# Side-chain replacements in a minibinder against a DUF2267 protein

The target is a DUF2267 domain-containing protein from Actinomycetes, or possibly one domain of it.

Target sequence: MKYDEFMTKVGGRADVSLETADALTAATLQTLAERISGGEATQLAKYLPEELRPHLTGAEELAQRFDSQAFVRRVAERAGTEPERAATGIRAVFATLREETPREELKDVLTQLPKDYSSLVGAKP

Starting binder sequence: NPPPTEEQYAAAREVFRQMRELRRRFRELGVPPEINRRAFRAAVRRVRALGFTDRQMAALLAE

Predicted complex (target, then binder):
Amino acid sequence: MKYDEFMTKVGGRADVSLETADALTAATLQTLAERISGGEATQLAKYLPEELRPHLTGAEELAQRFDSQAFVRRVAERAGTEPERAATGIRAVFATLREETPREELKDVLTQLPKDYSSLVGAKP
Amino acid sequence: NPPPTEEQYAAAREVFRQMRELRRRFRELGVPPEINRRAFRAAVRRVRALGFTDRQMAALLAE
Repeated sequence: MKYDEFMTKVGGRADVSLETADALTAATLQTLAERISGGEATQLAKYLPEELRPHLTGAEELAQRFDSQAFVRRVAERAGTEPERAATGIRAVFATLREETPREELKDVLTQLPKDYSSLVGAKP
Repeated sequence: NPPPTEEQYAAAREVFRQMRELRRRFRELGVPPEINRRAFRAAVRRVRALGFTDRQMAALLAE
């Protein structure tokens, strides 16, 4: 999937402007990079449009542990939006990732997330 | 407001065509990906100023 298509799908799914879709995507990926191991972030980045890969490829530090409510708060702060819009944006980004990423690669990422994340990423696995 | 005219659609398609060519060139030259995102946002603002909604722009980008 190319960057433009990714943005139009996130924007459509979250019912936000294309600029807000870009901001929510960036914030979601940056927050995800903090929550999962650097190895999984690097593998996931391979399936992203080139423009989005830097959001996942950052620090080589160990994954931080935080719940889905904290995930939403960090995304809202990064994107400059309200928590409800952030949650909707996170769901839109993960739905779009599900279309682009092989099932097994996305499964590897999702197994690092506790069950309380299911409202954001869907029940997996 | 009235729907965009054929001339406005032609102009919007040209903005997005130029944006895509510019981003292709940026990738060939190794320009940081942040610049491509900036070009996208600039093109979106230009087409919105031509009278297009984000839904209409999404349809144009999907062509």

All structures here are computed, and every effect on binding is a prediction drawn from them, not a measurement.

## Variant 1: Arg27Gln and Arg45Ala

Per the model, Arg27Gln with Arg45Ala probably lowers affinity for the target. In the binder's first helix, Arg27 rests against target Glu50 and forms a salt bridge with Glu51, whereas neutral glutamine only grazes them. Binder position 45 is marginal to target Glu19 either way. Removing positive charge near an acidic surface may contribute, although binder Arg20 and Arg23 gain salt bridges. The starting design remains the parent sequence.

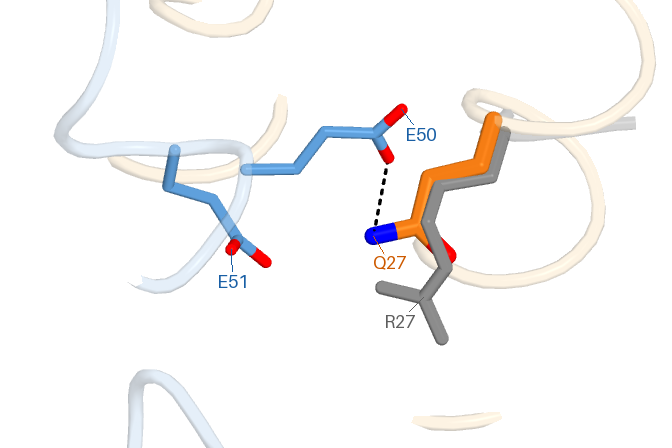
Arg27Gln beside target Glu50 and Glu51, with the old side chain gray, the new one orange and target residues blue. Throughout, dashed lines are the polar contacts of just the one model drawn; a bond that most other predictions lack is treated as absent in the text.

## Variant 2: Arg27Ala and Val44Thr

For predicted binding, Arg27Ala with Val44Thr is of little consequence. Ala27 has no lasting contact with the target. In the second helix, Thr44 preserves valine's contact with target Leu18, and its hydroxyl adds a hydrogen bond to Glu19. Binder Asn36 also gains a hydrogen bond to target Glu51. These gains may offset the loss, and the Arg27 salt bridge appears dispensable here. Neither replacement is kept.

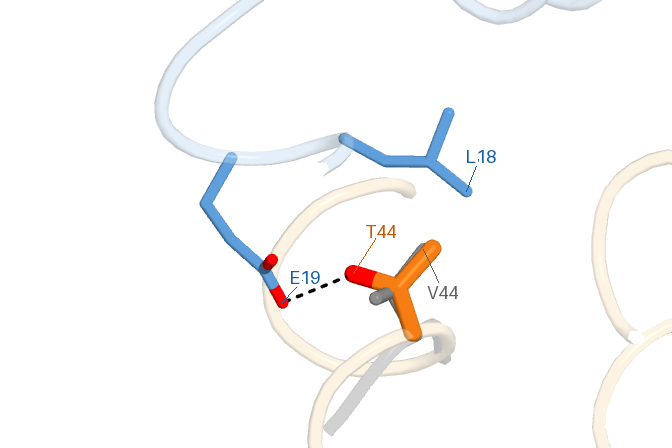
Val44Thr beside target Leu18 and Glu19.

## Variant 3: Arg23Met and Phe40Val

Arg23Met with Phe40Val leaves the binder's predicted hold much looser than the parent's, with no reliable placement on the target. In the parent, first-helix Arg23 pairs with target Asp4, while second-helix Phe40 nestles among target Tyr3, Asp4, Met7 and Leu18. Methionine lacks the charge and valine the broad ring, so either could be responsible. The parent stays.

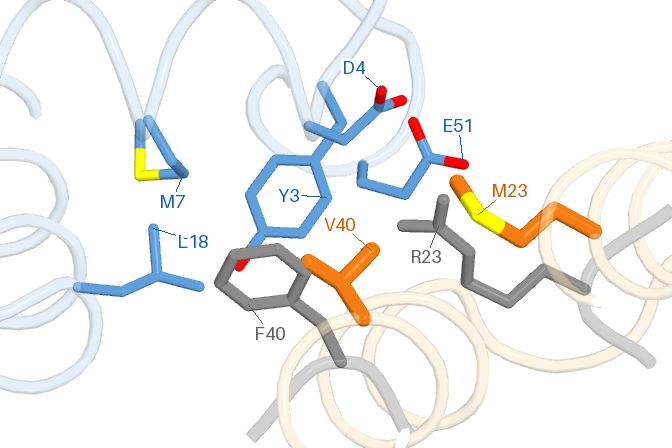
Phe40Val and Arg23Met with target Tyr3, Asp4, Met7, Leu18 and Glu51.

## Variant 4: Phe40Tyr and Leu61Tyr

The combination of Phe40Tyr and Leu61Tyr is predicted to destabilize the complex severely. No dependable binding arrangement emerges. Tyrosine adds a hydroxyl to a ring with largely nonpolar neighbors at position 40, and adds bulk in the third helix, where Leu61 meets target Asp4 and Thr8. Crowding at either site is plausible, and both replacements are dropped.

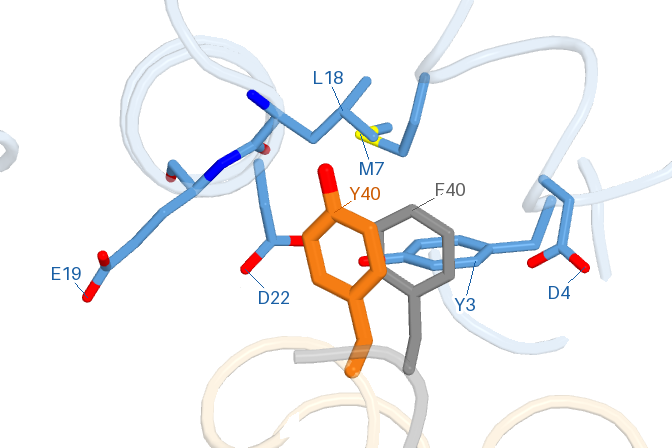
Phe40Tyr among target Tyr3, Asp4, Met7, Leu18, Glu19 and Asp22.

## Variant 5: Arg48Asp and Asp54Gly

Per the model, Arg48Asp with Asp54Gly probably lowers affinity sharply, and the binder's position becomes uncertain. The parent's Arg48 forms a salt bridge with target Glu19, which aspartate would be expected to repel. Its third-helix Asp54 touches target Ser17 and hydrogen-bonds to the Leu18 backbone, a job glycine has no side chain for. The effects cannot be separated, and the parent is retained.

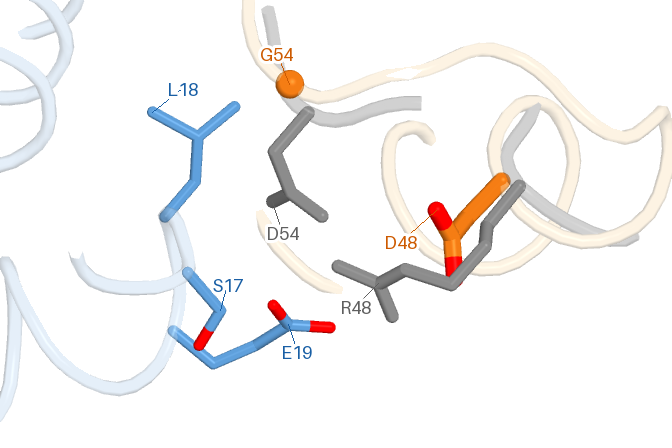
Asp54Gly and Arg48Asp, laid onto the parent's pose, near target Ser17, Leu18 and Glu19.

## Variant 6: Phe40Leu

For modeled binding, Phe40Leu is very harmful. This replacement alone leaves the binder without a well-defined docking position. Leucine is hydrophobic but smaller than phenylalanine and not flat, suggesting that the site formed by target Tyr3, Asp4, Met7 and Leu18 requires shape as well as nonpolar character. Phe40 stays.

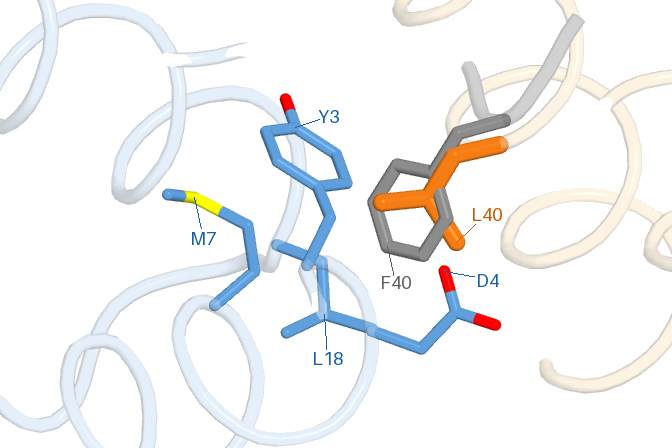
Phe40Leu among target Tyr3, Asp4, Met7 and Leu18.

## Variant 7: Pro33Leu and Arg37His

Pro33Leu with Arg37His leaves the predicted hold about as it was. In the second helix, Pro33 touches target Glu50, Glu51 and Pro54, while leucine touches Pro54 and His55. Arg37 lies against target Tyr3 and Glu51 and forms a salt bridge with Asp22. Histidine instead hydrogen-bonds to Tyr3, Asp22 and His55 and reaches Ala26. This polar network may stand in for the salt bridge, but neither replacement is adopted.

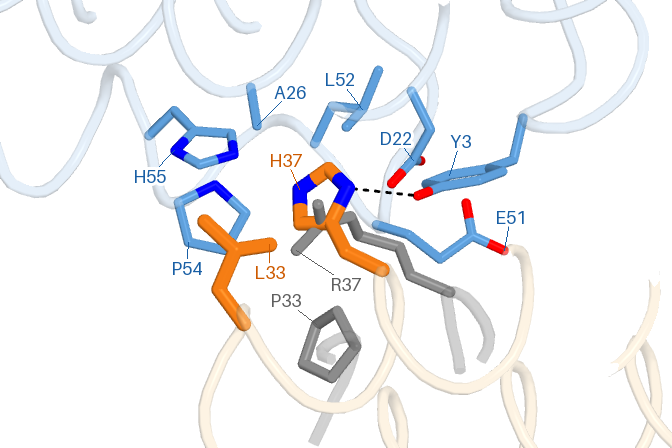
Arg37His and Pro33Leu near target Tyr3, Asp22, Ala26, Glu51, Pro54 and His55.

## Variant 8: Asp54Glu and Ala58Ser

The predicted outcome of Asp54Glu with Ala58Ser is a more stable complex. Both sit in the binder's third helix. Like aspartate, Glu54 touches target Ser17, hydrogen-bonds to the Leu18 backbone and lies near the like charge of Glu19. Ser58 meets target Thr8 as alanine does. The unchanged contacts do not explain the gain, though glutamate's longer reach might ease the hydrogen bond's geometry. This variant becomes the parent sequence.

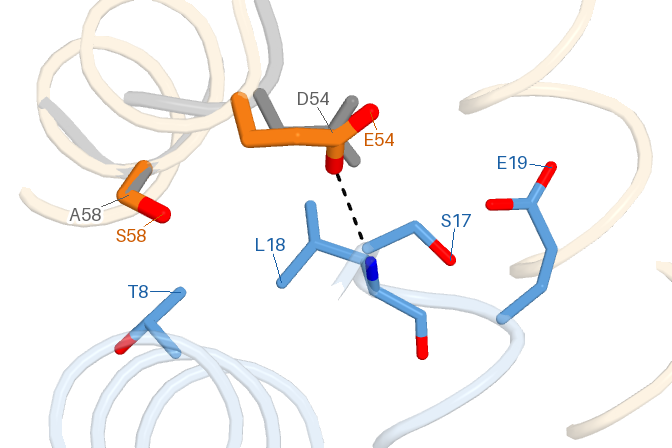
Asp54Glu and Ala58Ser with target Thr8, Ser17, Leu18 and Glu19.

## Variant 9: Phe40Ser

Per the model, Phe40Ser probably lowers affinity drastically. The binder no longer settles convincingly on the target. Small, polar serine cannot cover the surface that the ring occupies between target Tyr3, Met7 and Leu18, which likely removes a central anchor. The parent keeps Phe40.

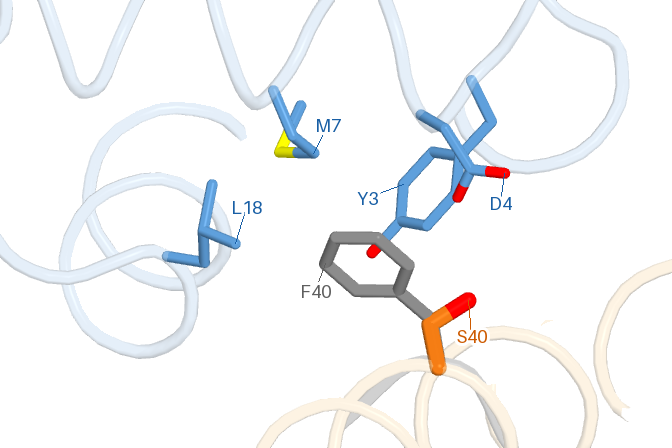
Phe40Ser among target Tyr3, Asp4, Met7 and Leu18.

## Variant 10: Glu14Phe and Arg46Glu

For predicted binding, Glu14Phe with Arg46Glu makes little difference. Neither position, in the binder's first and second helices respectively, engages the target consistently before or after. That may be why such large chemical changes are tolerated. Binder Arg23 gains a salt bridge to target Glu51 without evident benefit, and the parent is unchanged.

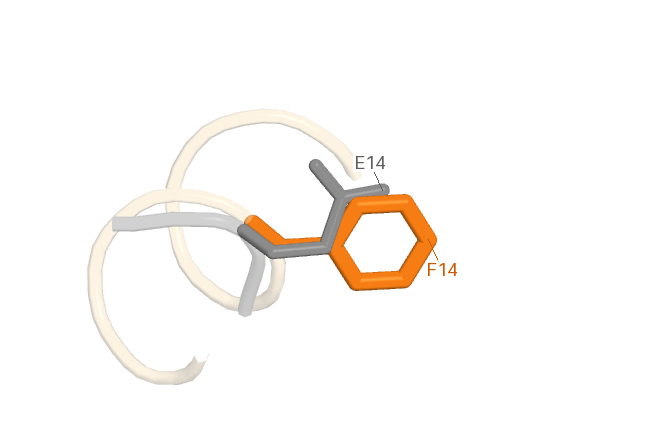
Glu14Phe, with no target residue close enough to be drawn.

## Variant 11: Phe26Asn

Phe26Asn leaves the binder's predicted hold tighter than the parent's. Neither side chain at this first-helix position makes persistent contact with the target, and elsewhere binder Asn36 loses touch with target Glu51. The contacts therefore offer no explanation, though an indirect effect on the binder's helices is possible. Asn26 joins Glu54 and Ser58 in the parent sequence.

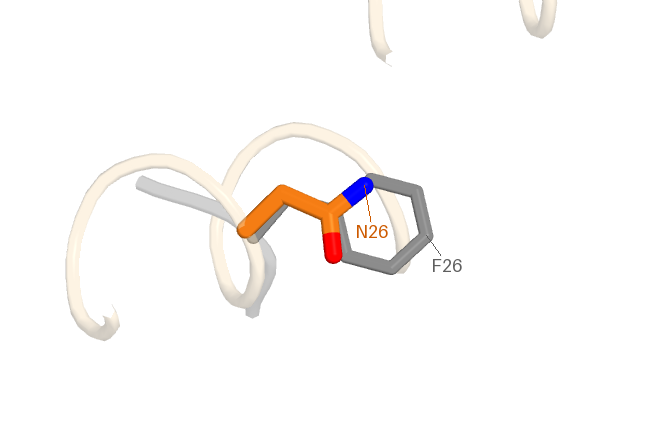
Phe26Asn, with no target residue near enough to appear.

## Variant 12: Phe40Met and Glu54Asp

Phe40Met with Glu54Asp is predicted to destabilize the complex greatly, leaving no trustworthy bound arrangement. Flexible methionine replaces the rigid ring beside target Tyr3, Met7 and Leu18, while aspartate shortens the side chain that bonds to the Leu18 backbone. Because the starting design docks with Asp54, Met40 is the likelier cause, though it is not tested alone. Both are discarded.

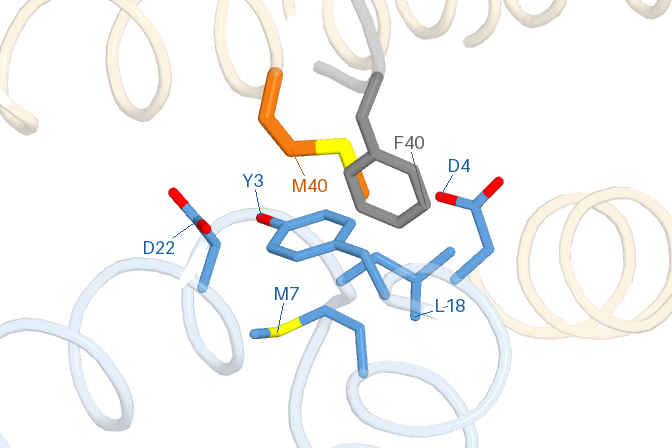
Phe40Met among target Tyr3, Asp4, Met7, Leu18 and Asp22.

## Variant 13: Arg41Lys and Ala62Leu

Per the model, Arg41Lys with Ala62Leu probably boosts affinity. In the second helix, Lys41 preserves arginine's contact with target Glu19 and its salt bridge to Asp22. Near the binder's C-terminus, Leu62 reaches target Glu5 and Thr8, where alanine has no regular contact. Binder Met57 also meets target Leu18, while binder Arg20 loses a salt bridge to Asp4. The added nonpolar contact could explain the gain, but neither replacement is isolated. Both enter the parent sequence.

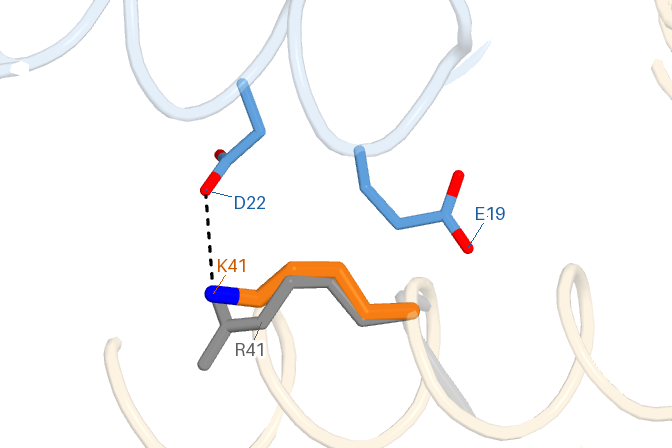
Arg41Lys beside target Glu19 and Asp22.

## Variant 14: Arg48Lys and Leu62Gln

For modeled binding, Arg48Lys with Leu62Gln is harmful. Lysine keeps the charge but does not sustain Arg48's salt bridge to target Glu19, perhaps because its reach is shorter. Gln62 touches and hydrogen-bonds to target Thr8 but gives up leucine's contact with Glu5. The new bond seems insufficient to cover the losses, and the parent stands.

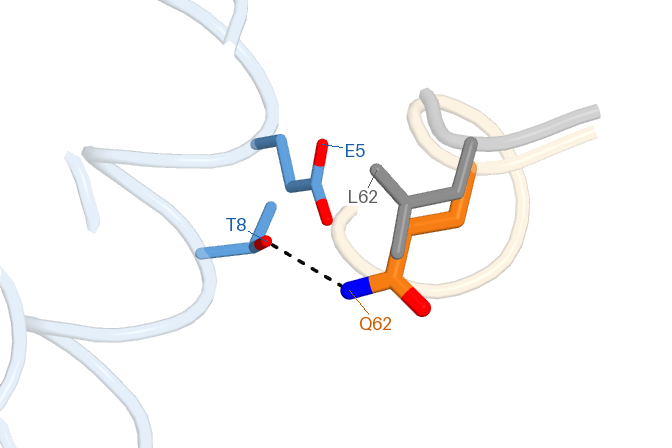
Leu62Gln beside target Glu5 and Thr8.

## Variant 15: Arg37Thr and Leu62Ser

Arg37Thr with Leu62Ser leaves the predicted hold looser than the parent's. Thr37 only brushes target Tyr3, Asp22 and Glu51, providing neither arginine's salt bridge nor the hydrogen bonds seen with histidine. Ser62 scarcely reaches target Thr8 and loses Glu5. Both side chains are probably too short to engage their partners well, and neither is kept.

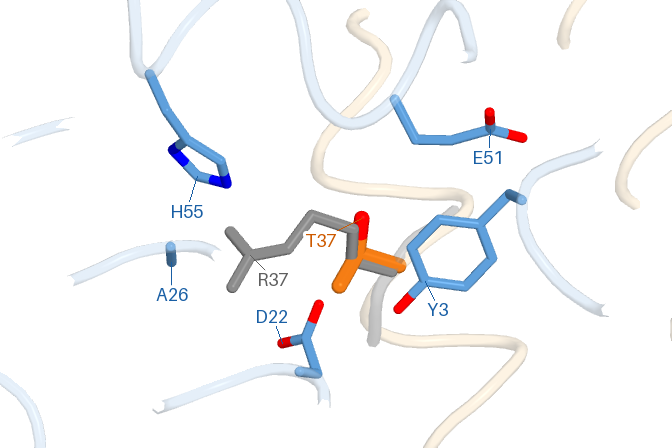
Arg37Thr near target Tyr3, Asp22, Ala26, Glu51 and His55.

## Variant 16: Arg27Ala and Phe40Ile

The computed outcome of Arg27Ala with Phe40Ile is a far less stable complex. The binder cannot be placed with confidence. Alanine removes the salt bridge to target Glu51, but that loss is tolerated in variant 2. Suspicion therefore falls on branched isoleucine, which likely cannot reproduce the ring's fit against target Tyr3, Met7 and Leu18. The parent is retained.

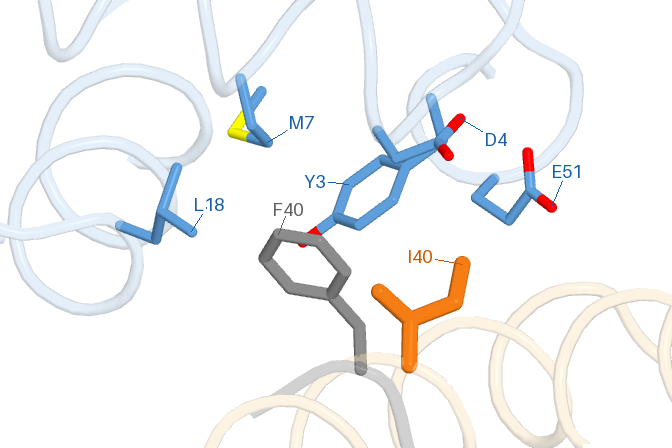
Phe40Ile among target Tyr3, Asp4, Met7, Leu18 and Glu51.

## Variant 17: Arg27Lys and Arg37Glu

Per the model, Arg27Lys with Arg37Glu probably lowers affinity steeply. Lys27 still touches target Glu50 but loses the salt bridge to Glu51. Glu37 contacts target Tyr3 and hydrogen-bonds to His55, yet puts a negative charge beside Asp22, formerly arginine's partner. Since position 27 can tolerate alanine, this repulsion is the more plausible cause. Neither replacement carries forward.

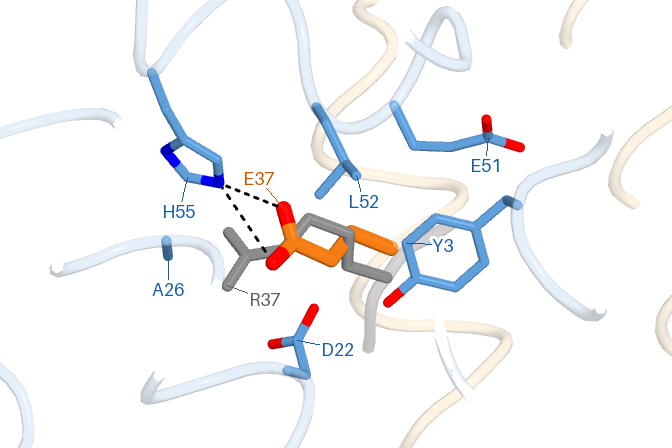
Arg37Glu near target Tyr3, Asp22, Ala26, Glu51 and His55.

## Variant 18: Arg23Lys and Leu62Phe

For predicted binding, Arg23Lys with Leu62Phe is strongly harmful. Lys23 keeps the salt bridge to target Asp4, and Phe62 adds Asp4 to leucine's contacts with Glu5 and Thr8. However, binder Pro33, Met57 and Leu61 lose contact with target Pro54, Leu18 and Asp4, respectively. The bulky ring may shift the binder, although lysine could also contribute. The parent stays.

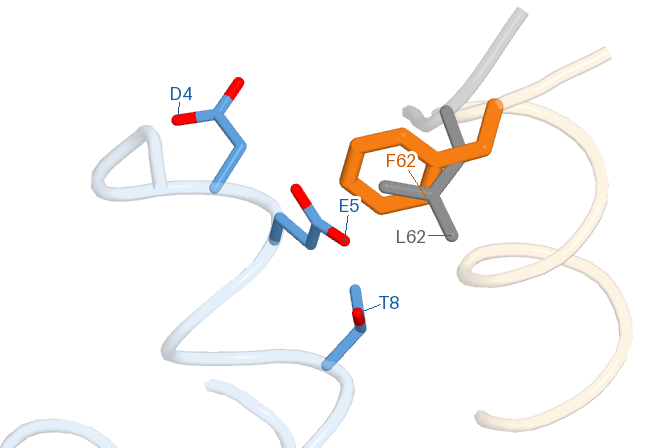
Leu62Phe beside target Asp4, Glu5 and Thr8.

## Variant 19: Lys41Ala and Leu61Ala

Lys41Ala with Leu61Ala leaves the modeled hold far looser than the parent's. Ala41 loses the salt bridge to target Asp22 and hardly meets Glu19, while Ala61 only skims target Asp4 and Thr8. Binder Met57 also loses target Leu18. A new salt bridge from binder Arg27 to target Glu50 apparently cannot compensate for trimming both side chains, and the variant is set aside.

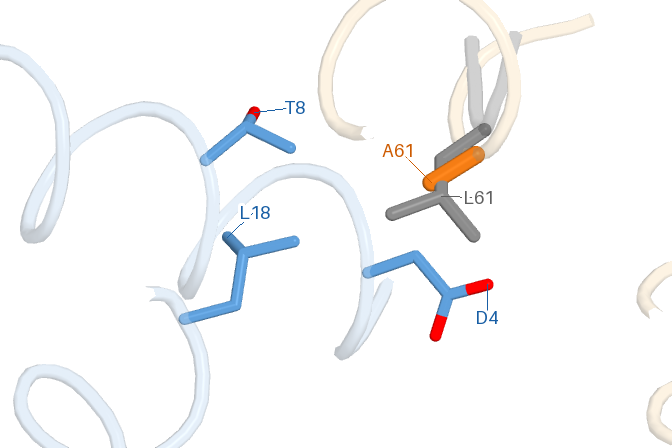
Leu61Ala near target Asp4, Thr8 and Leu18.

## The resulting design

The best design is variant 13, carrying Phe26Asn, Arg41Lys, Asp54Glu, Ala58Ser and Ala62Leu. It has a confidently modeled interface and is predicted to bind far better than the starting design.

Final binder sequence: NPPPTEEQYAAAREVFRQMRELRRRNRELGVPPEINRRAFKAAVRRVRALGFTERQMSALLLE

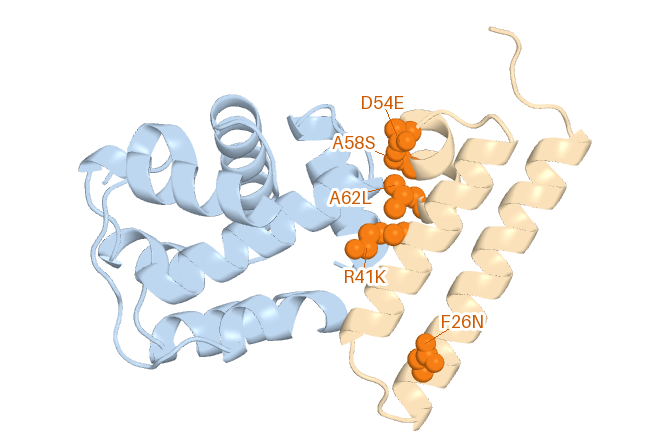
The whole final complex, with the target pale blue, the binder pale orange and side chains that differ from the start as orange spheres.

## What this target wants from a binder

Above all, the predictions favor phenylalanine at binder position 40, against target Tyr3, Asp4, Met7 and Leu18. Leucine or serine alone disrupts modeled docking, as does every pair that replaces this ring.

Around it, they favor positive side chains facing the target's acids: Arg23 toward Asp4, Arg37 and Lys41 toward Asp22, and Arg48 toward Glu19. Binder Arg27 pairs with target Glu51 but appears less essential, and histidine can serve at position 37 alongside Leu33.

In the third helix, the favored arrangement has Glu54 bonding to the target's Leu18 backbone, with small Ser58 and nonpolar Leu61 and Leu62 around target Thr8. Binder Val44 and Met57 add cover for target Leu18, and Asn26 helps for reasons the contacts do not reveal.

The predictions argue against acids at binder positions 37 and 48, very short side chains at 41 and 54, and small or aromatic substitutes for the leucines at 61 and 62. They also caution against assuming that lysine can always replace arginine. These warnings come from paired replacements, so each is less certain than the preference for Phe40.